# Side-chain chemistry of a minibinder against a gammaproteobacterial RNA-binding protein

A binder at this site had to cover a helical face rich in alanine, which offers little to grip, while accommodating the glutamate, tyrosine and histidine among those small residues and reaching a neighbouring strand and loops. The target was an RNA-binding protein from Gammaproteobacteria, or possibly one domain of it, and the binder was a 79-residue miniprotein with two helices. All structures were computed, and every verdict on binding came from a prediction of interface quality, not from measurement.

Target sequence: MSLSTKQKTHLRSLCHHLNPVVIVGDAGITPGVLAEITAAIAYHELVKIRLPAGDHTARRQLIDQVCTETDAVLVQTIGRTATFYRRGKKPRIVLPA

Starting design: NGGGRLSPEERRRLEREKRDLRQRIRNLDRMLEPIEEDIREAERRGDRERARALRELKEIFESVKAEVIAELRAVEAAL

The two are predicted to dock like this:
């Protein structure tokens, strides 16, 4: 599901209050880390994660992997953090129309 | 460890991993606290579907935490 510009802007305003809840280490997206990310997104819908040190290409590949593996969309990147969103069955975050 | 000595590069890597693993445990605990209250609320309301879903997430977080603790212990032993 794609998000409108208004919806992305709303989600970005919420990101300022988030701390990273998942830390991705130098080993990247391992099965355990993926399970952690998937469960965090299922519970919170909007999740900030910290990515390992590396160049922009490596960071982008990890972001793309998260989106592909979890069906979440990327909302924002700032430095080594990325924030992802996936709507739940009973959404807890209300998006503007 | 038999040699007792790590290269500076290996020590730096293990120290980063230790810090990251400790932060992951702290983050998992912060997620587990709200889930437990949410489960109690769902049970008070008789919302069995929600309570079941939350317990499944809690089990996943607890399983991951156990793995992270085991990894942390191994890193600490190597340092």
């Amino acid at each position: 599901m794609s998000l409108s510009t208004k919806q992305k802007t709303h989600l970005r305003s919420l990101c300022h209050h988030l701390n990273p809840v998942v830390i991705v280490g130098d080993a990247g997206i391992t099965p355990g880390v993926l399970a952690e990310i998937t469960a965090a997104i299922a519970y919170h819908e909007l999740v900030k994660i910290r990515l390992p040190a590396g160049d922009h290409t490596a960071r982008r590949q990890l972001i793309d992997q998260v989106c592909t593996e979890t069906d979440a969309v990327l909302v924002q990147t700032i430095g080594r953090t990325a924030t992802f969103y996936r709507r739940g069955k009973k959404p807890r975050i209300v998006l503007p129309a | 460890n038999g040699g007792g000595r790590l290269s500076p590069e290996e020590r730096r890597r293990l120290e980063r991993e230790k810090r990251d693993l400790r932060q992951r445990i702290r983050n998992l605990d912060r997620m587990l606290e709200p889930i437990e209250e949410d489960i109690r609320e769902a049970e008070r309301r008789g919302d069995r579907e929600r309570a079941r879903a939350l317990r499944e997430l809690k089990e996943i977080f607890e399983s991951v935490k156990a793995e992270v603790i085991a990894e942390l212990r191994a890193v600490e032993a190597a340092l």

The binder's first helix ran from the target's Asp26, past Ile23 and Val21, to His44 and Tyr43. Its second helix lay along the target helix between Glu36 and Tyr43. Each step mutated the current lead, initially the starting design, and was compared with it. Mutated positions always belong to the binder.

## Step 1: tyrosine in place of Ile35, methionine in place of Leu57

Ile35, on the first helix, rested against the target's Tyr43, while Leu57, on the second, covered the target's Ala39, Ala42 and Tyr43. With tyrosine and methionine installed, the design ranked far lower. No reliable complex was predicted. Crowding around Tyr43 was plausible, but neither mutation could be blamed individually.

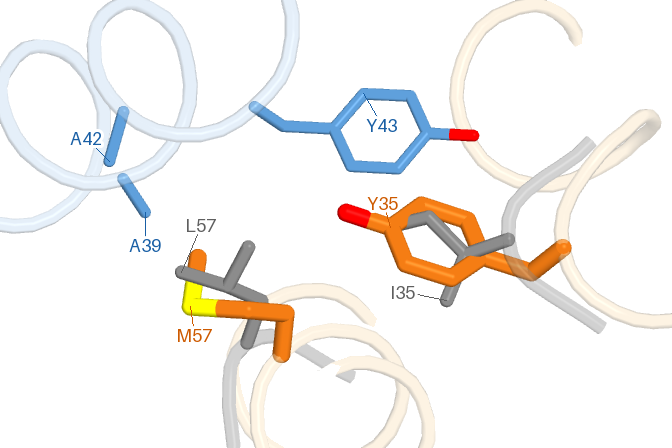
Methionine in place of Leu57 and tyrosine in place of Ile35 near the target's Ala39, Ala42 and Tyr43, with old side chains gray, new ones orange and target residues blue. Each close-up shows one of several predicted models, with close polar atoms joined by dashes; some don't hold up in repeat predictions, and the text doesn't count them.

## Step 2: lysine in place of Leu28, valine in place of Leu54

Leu28 lay against the target's Glu36, and Leu54 against its Tyr43. Predicted binding was much weaker after the exchange, and the binder's placement became uncertain. Lysine might have paired with the glutamate, but both mutations sacrificed hydrophobic surface, which may have mattered more.

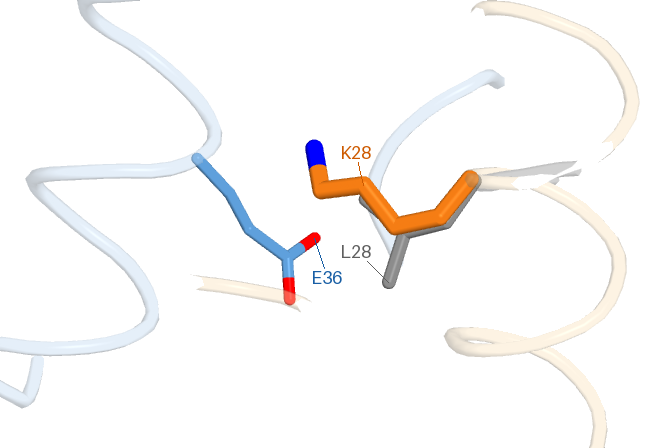
Lysine in place of Leu28, beside the target's Glu36.

## Step 3: methionine in place of Ala78

Ala78, at the end of the second helix, made no lasting contact with the target. The mutation was predicted to be neutral and was not kept. Methionine also stayed clear of the target, so its extra surface presumably had nothing to engage.

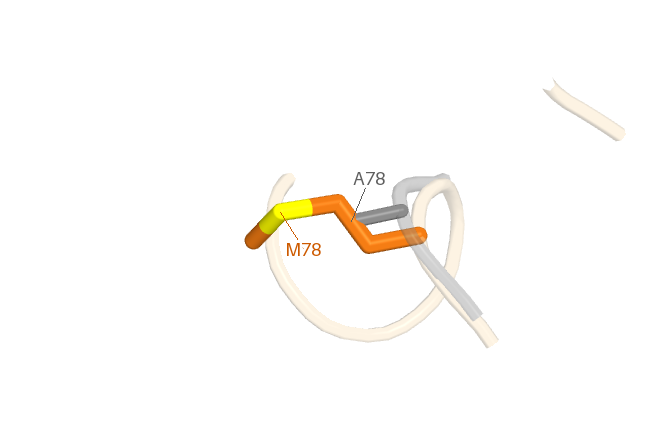
Methionine in place of Ala78, with no target residue near enough to draw.

## Step 4: glutamate in place of Met31

Met31, on the first helix, touched the target's Ala40 and His44. The glutamate variant ranked higher and became the current lead. Glu31 gave up Ala40, but lay against the target's Val21 and His44 and formed a hydrogen bond with the histidine. A carboxylate is a good partner for an imidazole, and this polar pairing probably explained the gain.

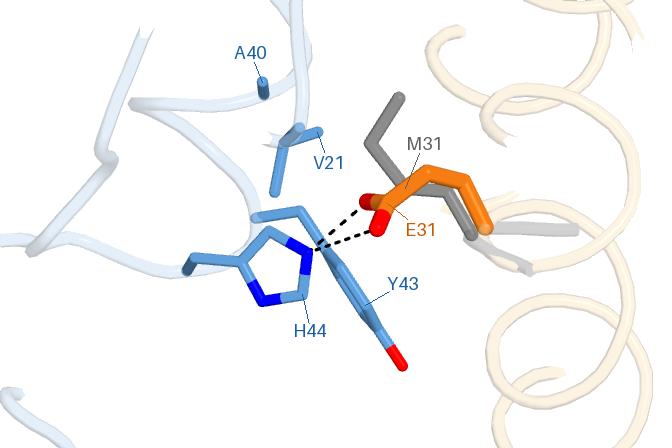
Glutamate in place of Met31, among the target's Val21, Ala40, Tyr43 and His44.

## Step 5: leucine in place of Arg50

The binder's Arg50, on the second helix, had been near the target's like-charged Arg92 in the starting design, but had no persistent target contact in the current lead. Leucine was predicted to diminish binding greatly. It made no steady contact either, leaving the loss unexplained by the interface. An effect on the binder's own fold was one possibility.

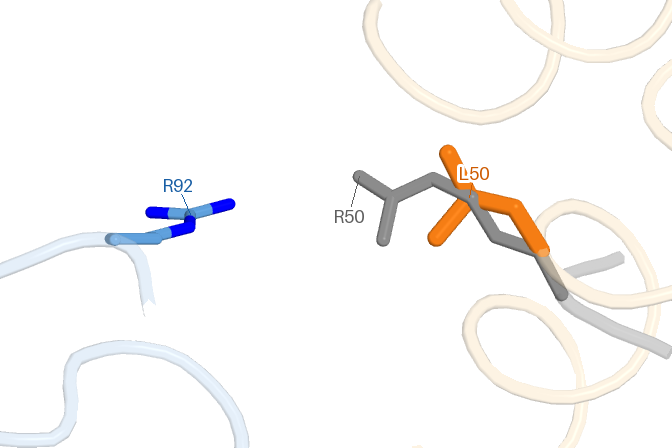
Leucine in place of Arg50, with the target's Arg92.

## Step 6: lysine in place of Arg24

Arg24 leaned on the target's Ile23 and formed a salt bridge with its Glu36. Lysine ranked lower. It kept the Ile23 contact but not the bridge, and the binder also lost the salt bridge from Arg16 to the target's Asp26 and the packing of Asn27 against the target's Val21. Positive charge alone seemed insufficient: arginine's reach and broad guanidinium group may have held this stretch of helix in position.

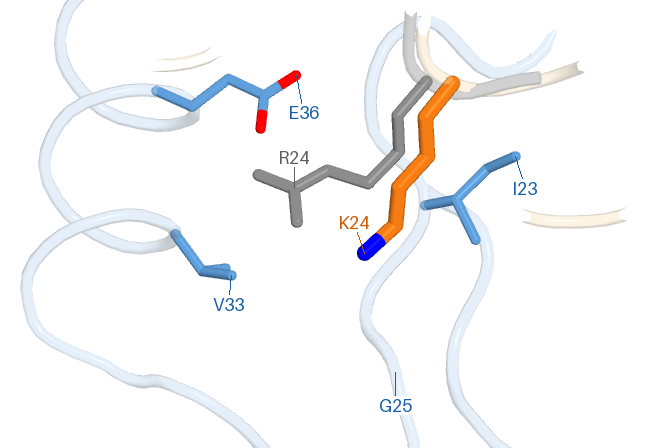
Lysine in place of Arg24, near the target's Ile23, Gly25, Val33 and Glu36.

## Step 7: histidine in place of Leu57

Leu57 spanned the target's Ala39, Ala42 and Tyr43. Histidine there was predicted to be strongly deleterious. It retained Ala42 and Tyr43 but left Ala39, and the binder's Ile60 lost the target's Ala35 and Ala39. New contacts from Phe61 to the target's Tyr43 and from Val64 to its Ala35 did not compensate. A flat, polar ring probably suited these methyl groups poorly and shifted the helix.

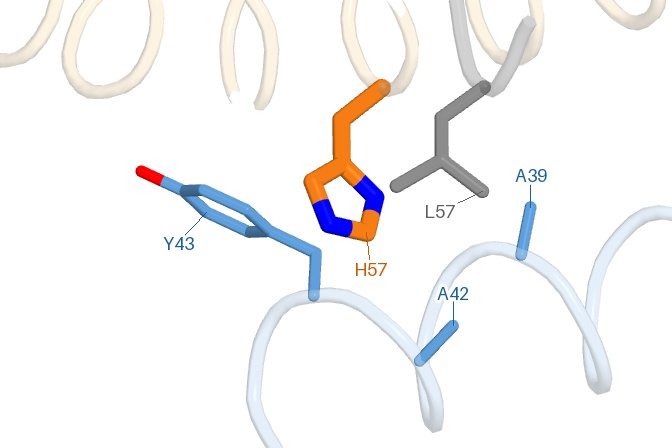
Histidine in place of Leu57, facing the target's Ala39, Ala42 and Tyr43.

## Step 8: tyrosine in place of Glu31, methionine in place of Ile60

Glu31 touched the target's Val21 and hydrogen-bonded to its His44, while Ile60 covered its Ala35 and Ala39. The double mutant ranked far below the current lead and had no dependable binding geometry. Either the missing carboxylate or the longer side chains could have been responsible.

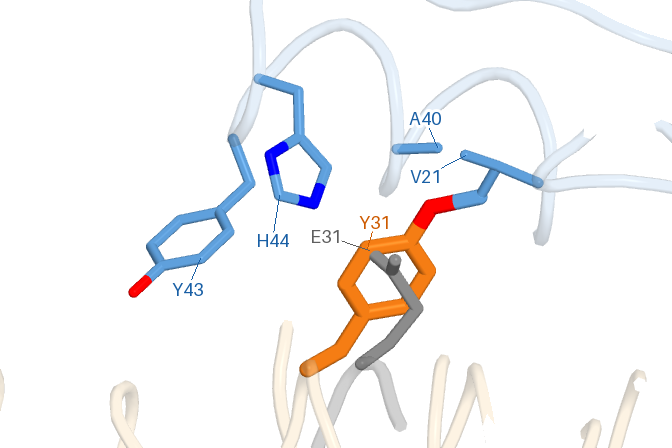
Tyrosine in place of Glu31, near the target's Val21, Ala40, Tyr43 and His44.

## Step 9: histidine in place of Asn27, glycine in place of Glu31

Asn27 hydrogen-bonded to the backbone of the target's Val21, a helical turn from where Glu31 met the target's His44. Together the mutations were predicted to diminish binding sharply, and no trustworthy pose emerged. Both hydrogen-bonding side chains had been replaced at once, and glycine may also have loosened the helix.

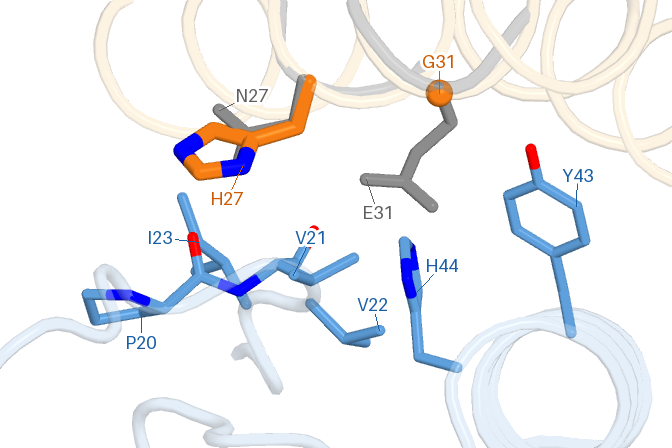
Histidine in place of Asn27 and glycine in place of Glu31, overlaid on the earlier design's pose near the target's Pro20, Val21, Val22, Ile23, Tyr43 and His44.

## Step 10: histidine in place of Phe61

Phe61, on the second helix, lay over the target's Ala39 and Ala40. Predicted binding was far weaker with histidine, and the complex could not be modelled with confidence. Alanine side chains offer no hydrogen-bonding partner, so burying imidazole nitrogens against them was probably costly.

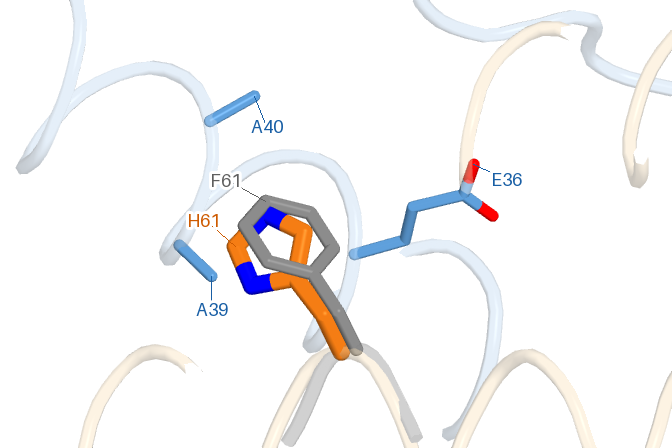
Histidine in place of Phe61, overlaid on the earlier design's pose beside the target's Glu36, Ala39 and Ala40.

## Step 11: leucine in place of Arg50, isoleucine in place of Val64

The binder's Arg50 had no stable target partner, whereas Val64 touched the target's Glu36. This pair ranked lower, though less severely than Leu50 alone, suggesting that isoleucine offset some of the penalty.

Leu50 remained out of contact, while Ile64 reached the target's Ala35 as well as Glu36. The binder gained a backbone hydrogen bond between Pro34 and the target's Tyr43, and a salt bridge between Asp38 and the target's Arg92. However, Ile60 lost the target's Ala35 and Ala39, and Phe61 lost its Ala40.

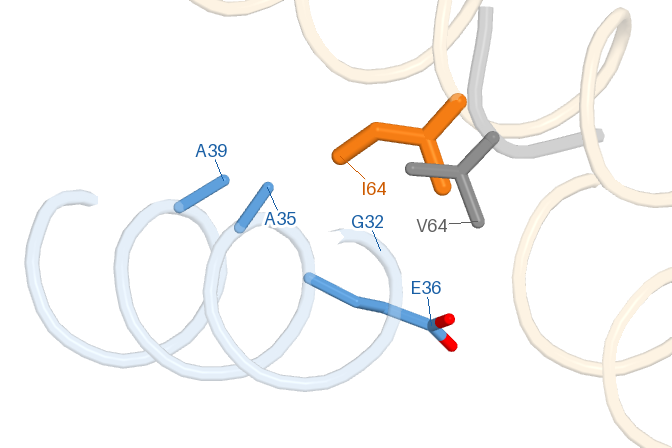
Isoleucine in place of Val64, near the target's Gly32, Ala35, Glu36 and Ala39.

## Step 12: tyrosine in place of Arg24, phenylalanine in place of Ile35

Arg24 linked the target's Ile23 and Glu36, and Ile35 abutted its Tyr43. Introducing both aromatic residues was predicted to be highly deleterious, with no credible docking arrangement. Tyrosine could not supply the salt bridge, and a ring at position 35 may have been too bulky, but these effects were not separated.

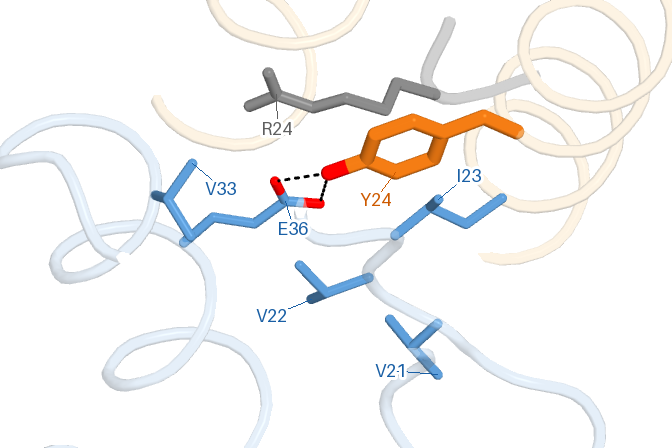
Tyrosine in place of Arg24, near the target's Val21, Val22, Ile23, Val33 and Glu36.

## Step 13: glutamate in place of Asp38, leucine in place of Arg50

Asp38 hydrogen-bonded to the target's Tyr43, while the binder's Arg50 lacked a regular contact. The variant ranked much lower. Glu38 nevertheless preserved the hydrogen bond and added a salt bridge to the target's Arg92, with Leu50 still unengaged. Since leucine alone had caused a large fall, glutamate was not shown to be harmful, only unable to rescue it.

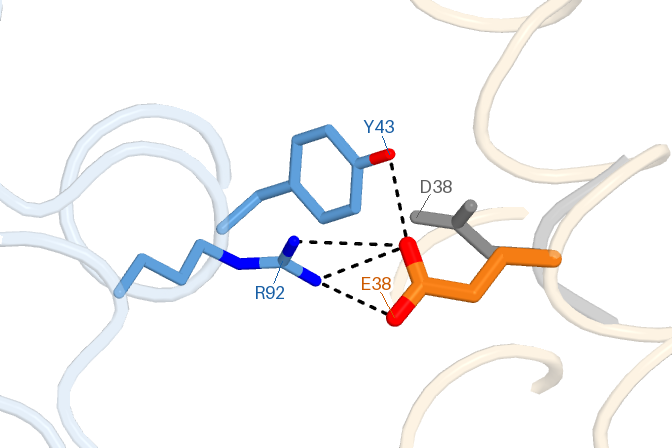
Glutamate in place of Asp38, with the target's Tyr43 and Arg92.

## Step 14: phenylalanine in place of Ile60

Ile60 sat against the target's Ala35 and Ala39. Enlarging it was predicted to weaken binding greatly. Phenylalanine touched the same alanines, and the binder's Pro34 and Val64 gained the target's Tyr43 and Ala35, respectively. Yet Arg24 lost the target's Ile23, and Phe61 its Ala40. The ring may have acted as a wedge between closely apposed helices.

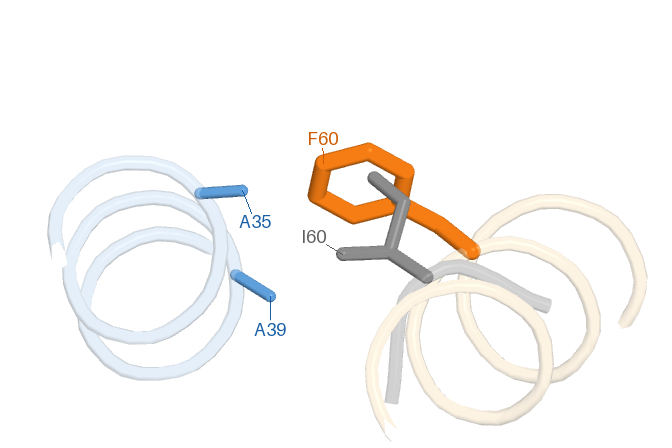
Phenylalanine in place of Ile60, against the target's Ala35 and Ala39.

## Step 15: isoleucine in place of Leu57, threonine in place of Ile60

Leu57 covered the target's Ala39, Ala42 and Tyr43, and Ile60 its Ala35 and Ala39. The combination was predicted to boost binding and became the current lead, retaining Glu31. Both new residues kept their predecessors' partners, so the contacts did not explain the gain. Compact, β-branched side chains may have fitted this shallow surface more closely, although neither was tried alone.

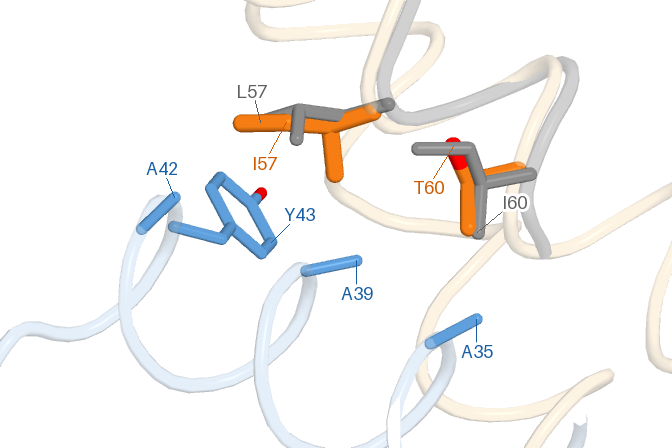
Isoleucine in place of Leu57 and threonine in place of Ile60, along the target's Ala35, Ala39, Ala42 and Tyr43.

## Step 16: methionine in place of Glu31, phenylalanine in place of Ile57

Glu31 engaged the target's Val21 and His44, and Ile57 its Ala39, Ala42 and Tyr43. The resulting design ranked far lower and could not be placed reliably. Restoring methionine undid an earlier gain, but the starting design had accommodated that residue, so the bulk of Phe57 probably contributed as well.

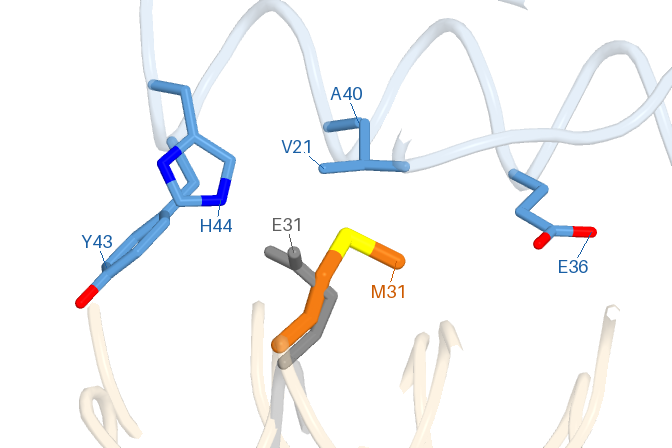
Methionine in place of Glu31, near the target's Val21, Glu36, Ala40, Tyr43 and His44.

## Step 17: leucine in place of Asn27, lysine in place of Val64

Asn27 bonded to the backbone of the target's Val21, and Val64 touched its Glu36. Predicted binding became much weaker. Leu27, unable to form that hydrogen bond, contacted the target's Ile23 instead. Lys64 met Glu36 without forming a salt bridge, and Phe61 also came to touch that glutamate.

The binder's Asp20 lost the target's Ile23, while Arg16 and Arg24 lost their salt bridges to the target's Asp26 and Glu36. The first helix appeared to have slipped, though either mutation could have caused this.

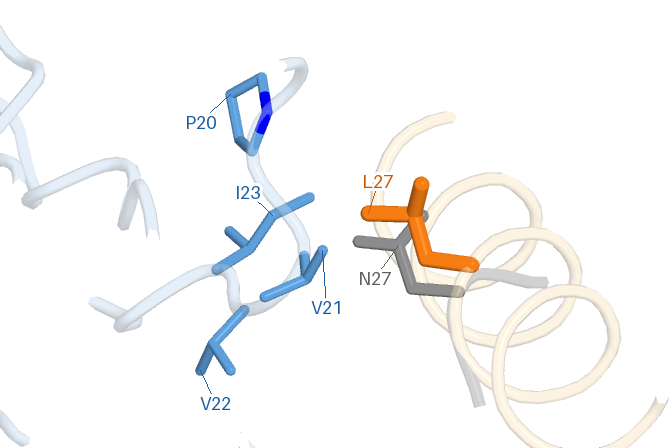
Leucine in place of Asn27, beside the target's Pro20, Val21, Val22 and Ile23.

## Step 18: glutamine in place of Glu31, leucine in place of Phe61

Glu31 contacted the target's Val21 and His44, and Phe61 its Ala39 and Ala40. The ranking was essentially unchanged, and the current lead stood. Gln31 kept the His44 hydrogen bond but not the Val21 contact, Leu61 touched only Ala39, and the binder's Glu49 reached the target's Lys89. Unless opposing effects cancelled, hydrogen bonding mattered more than charge at position 31, and nonpolar character more than aromaticity at position 61.

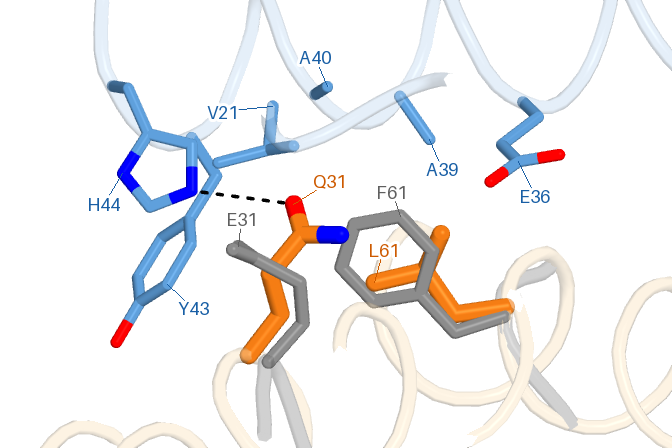
Glutamine in place of Glu31 and leucine in place of Phe61, near the target's Val21, Glu36, Ala39, Ala40, Tyr43 and His44.

## Step 19: methionine in place of Leu28, alanine in place of Arg73

Leu28 rested on the target's Glu36, while Arg73, late in the second helix, had no enduring target contact. The pair was predicted to be beneficial and was adopted. Met28 still touched Glu36 and Ala73 remained uninvolved, but Phe61 took over the contact with Glu36 from Val64. Flexible methionine may have eased this repacking, though an indirect contribution from alanine could not be excluded.

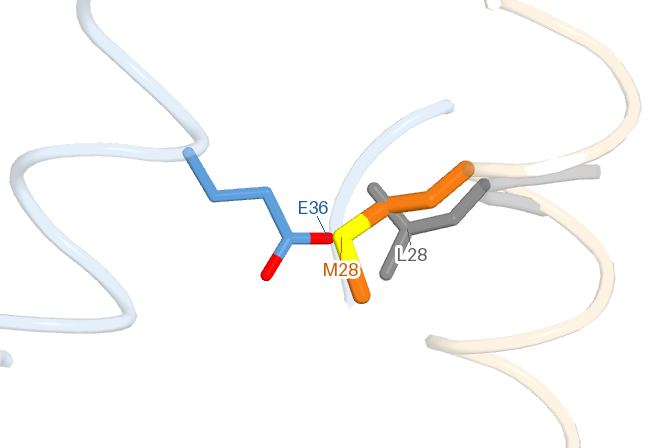
Methionine in place of Leu28, against the target's Glu36.

## The resulting design

The best design was the product of step 19, carrying Met28, Glu31, Ile57, Thr60 and Ala73. It ranked far higher than the starting design, and its interface was predicted with confidence.

Final sequence: NGGGRLSPEERRRLEREKRDLRQRIRNMDRELEPIEEDIREAERRGDRERARALREIKETFESVKAEVIAELAAVEAAL

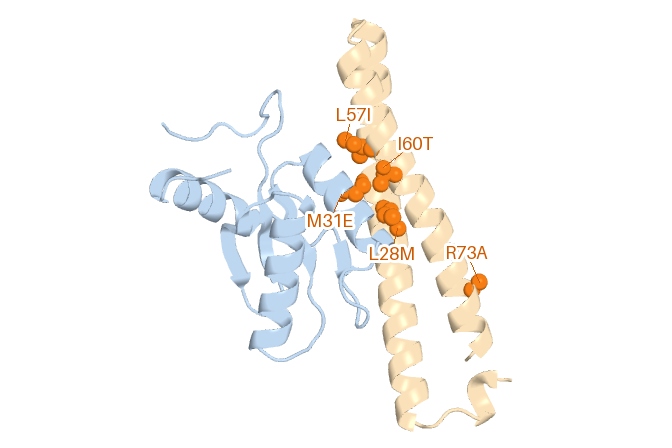
The whole final complex, with the target pale blue, the binder pale orange and side chains that differ from the start as orange spheres.

## What the predictions favored

On the binder's first helix, the predictions favored well-matched polar groups: arginine at position 24 for the target's Glu36, and glutamate, or possibly glutamine, at position 31 for its His44. The best design also retained Asn27 at the target's Val21 backbone, Arg16 at its Asp26 and Asp38 at its Tyr43. Nonpolar contacts lay between these anchors, with Met28 against the target's Glu36 and Ile35, joined by Leu54 from the second helix, against its Tyr43.

Over the target's alanines, the predictions favored compact side chains at binder positions 57 and 60, best supplied by isoleucine and threonine together, and a hydrophobic residue at 61. They disfavored histidine at 57 or 61, phenylalanine at 60, lysine at 24, and leucine at 50 despite its lack of steady contact. Rings at 35 and replacements for Asn27 also fared poorly, although only in double mutants. Overall, the predictions favored preserving the polar anchors and covering the alanine face without added bulk or buried polar rings.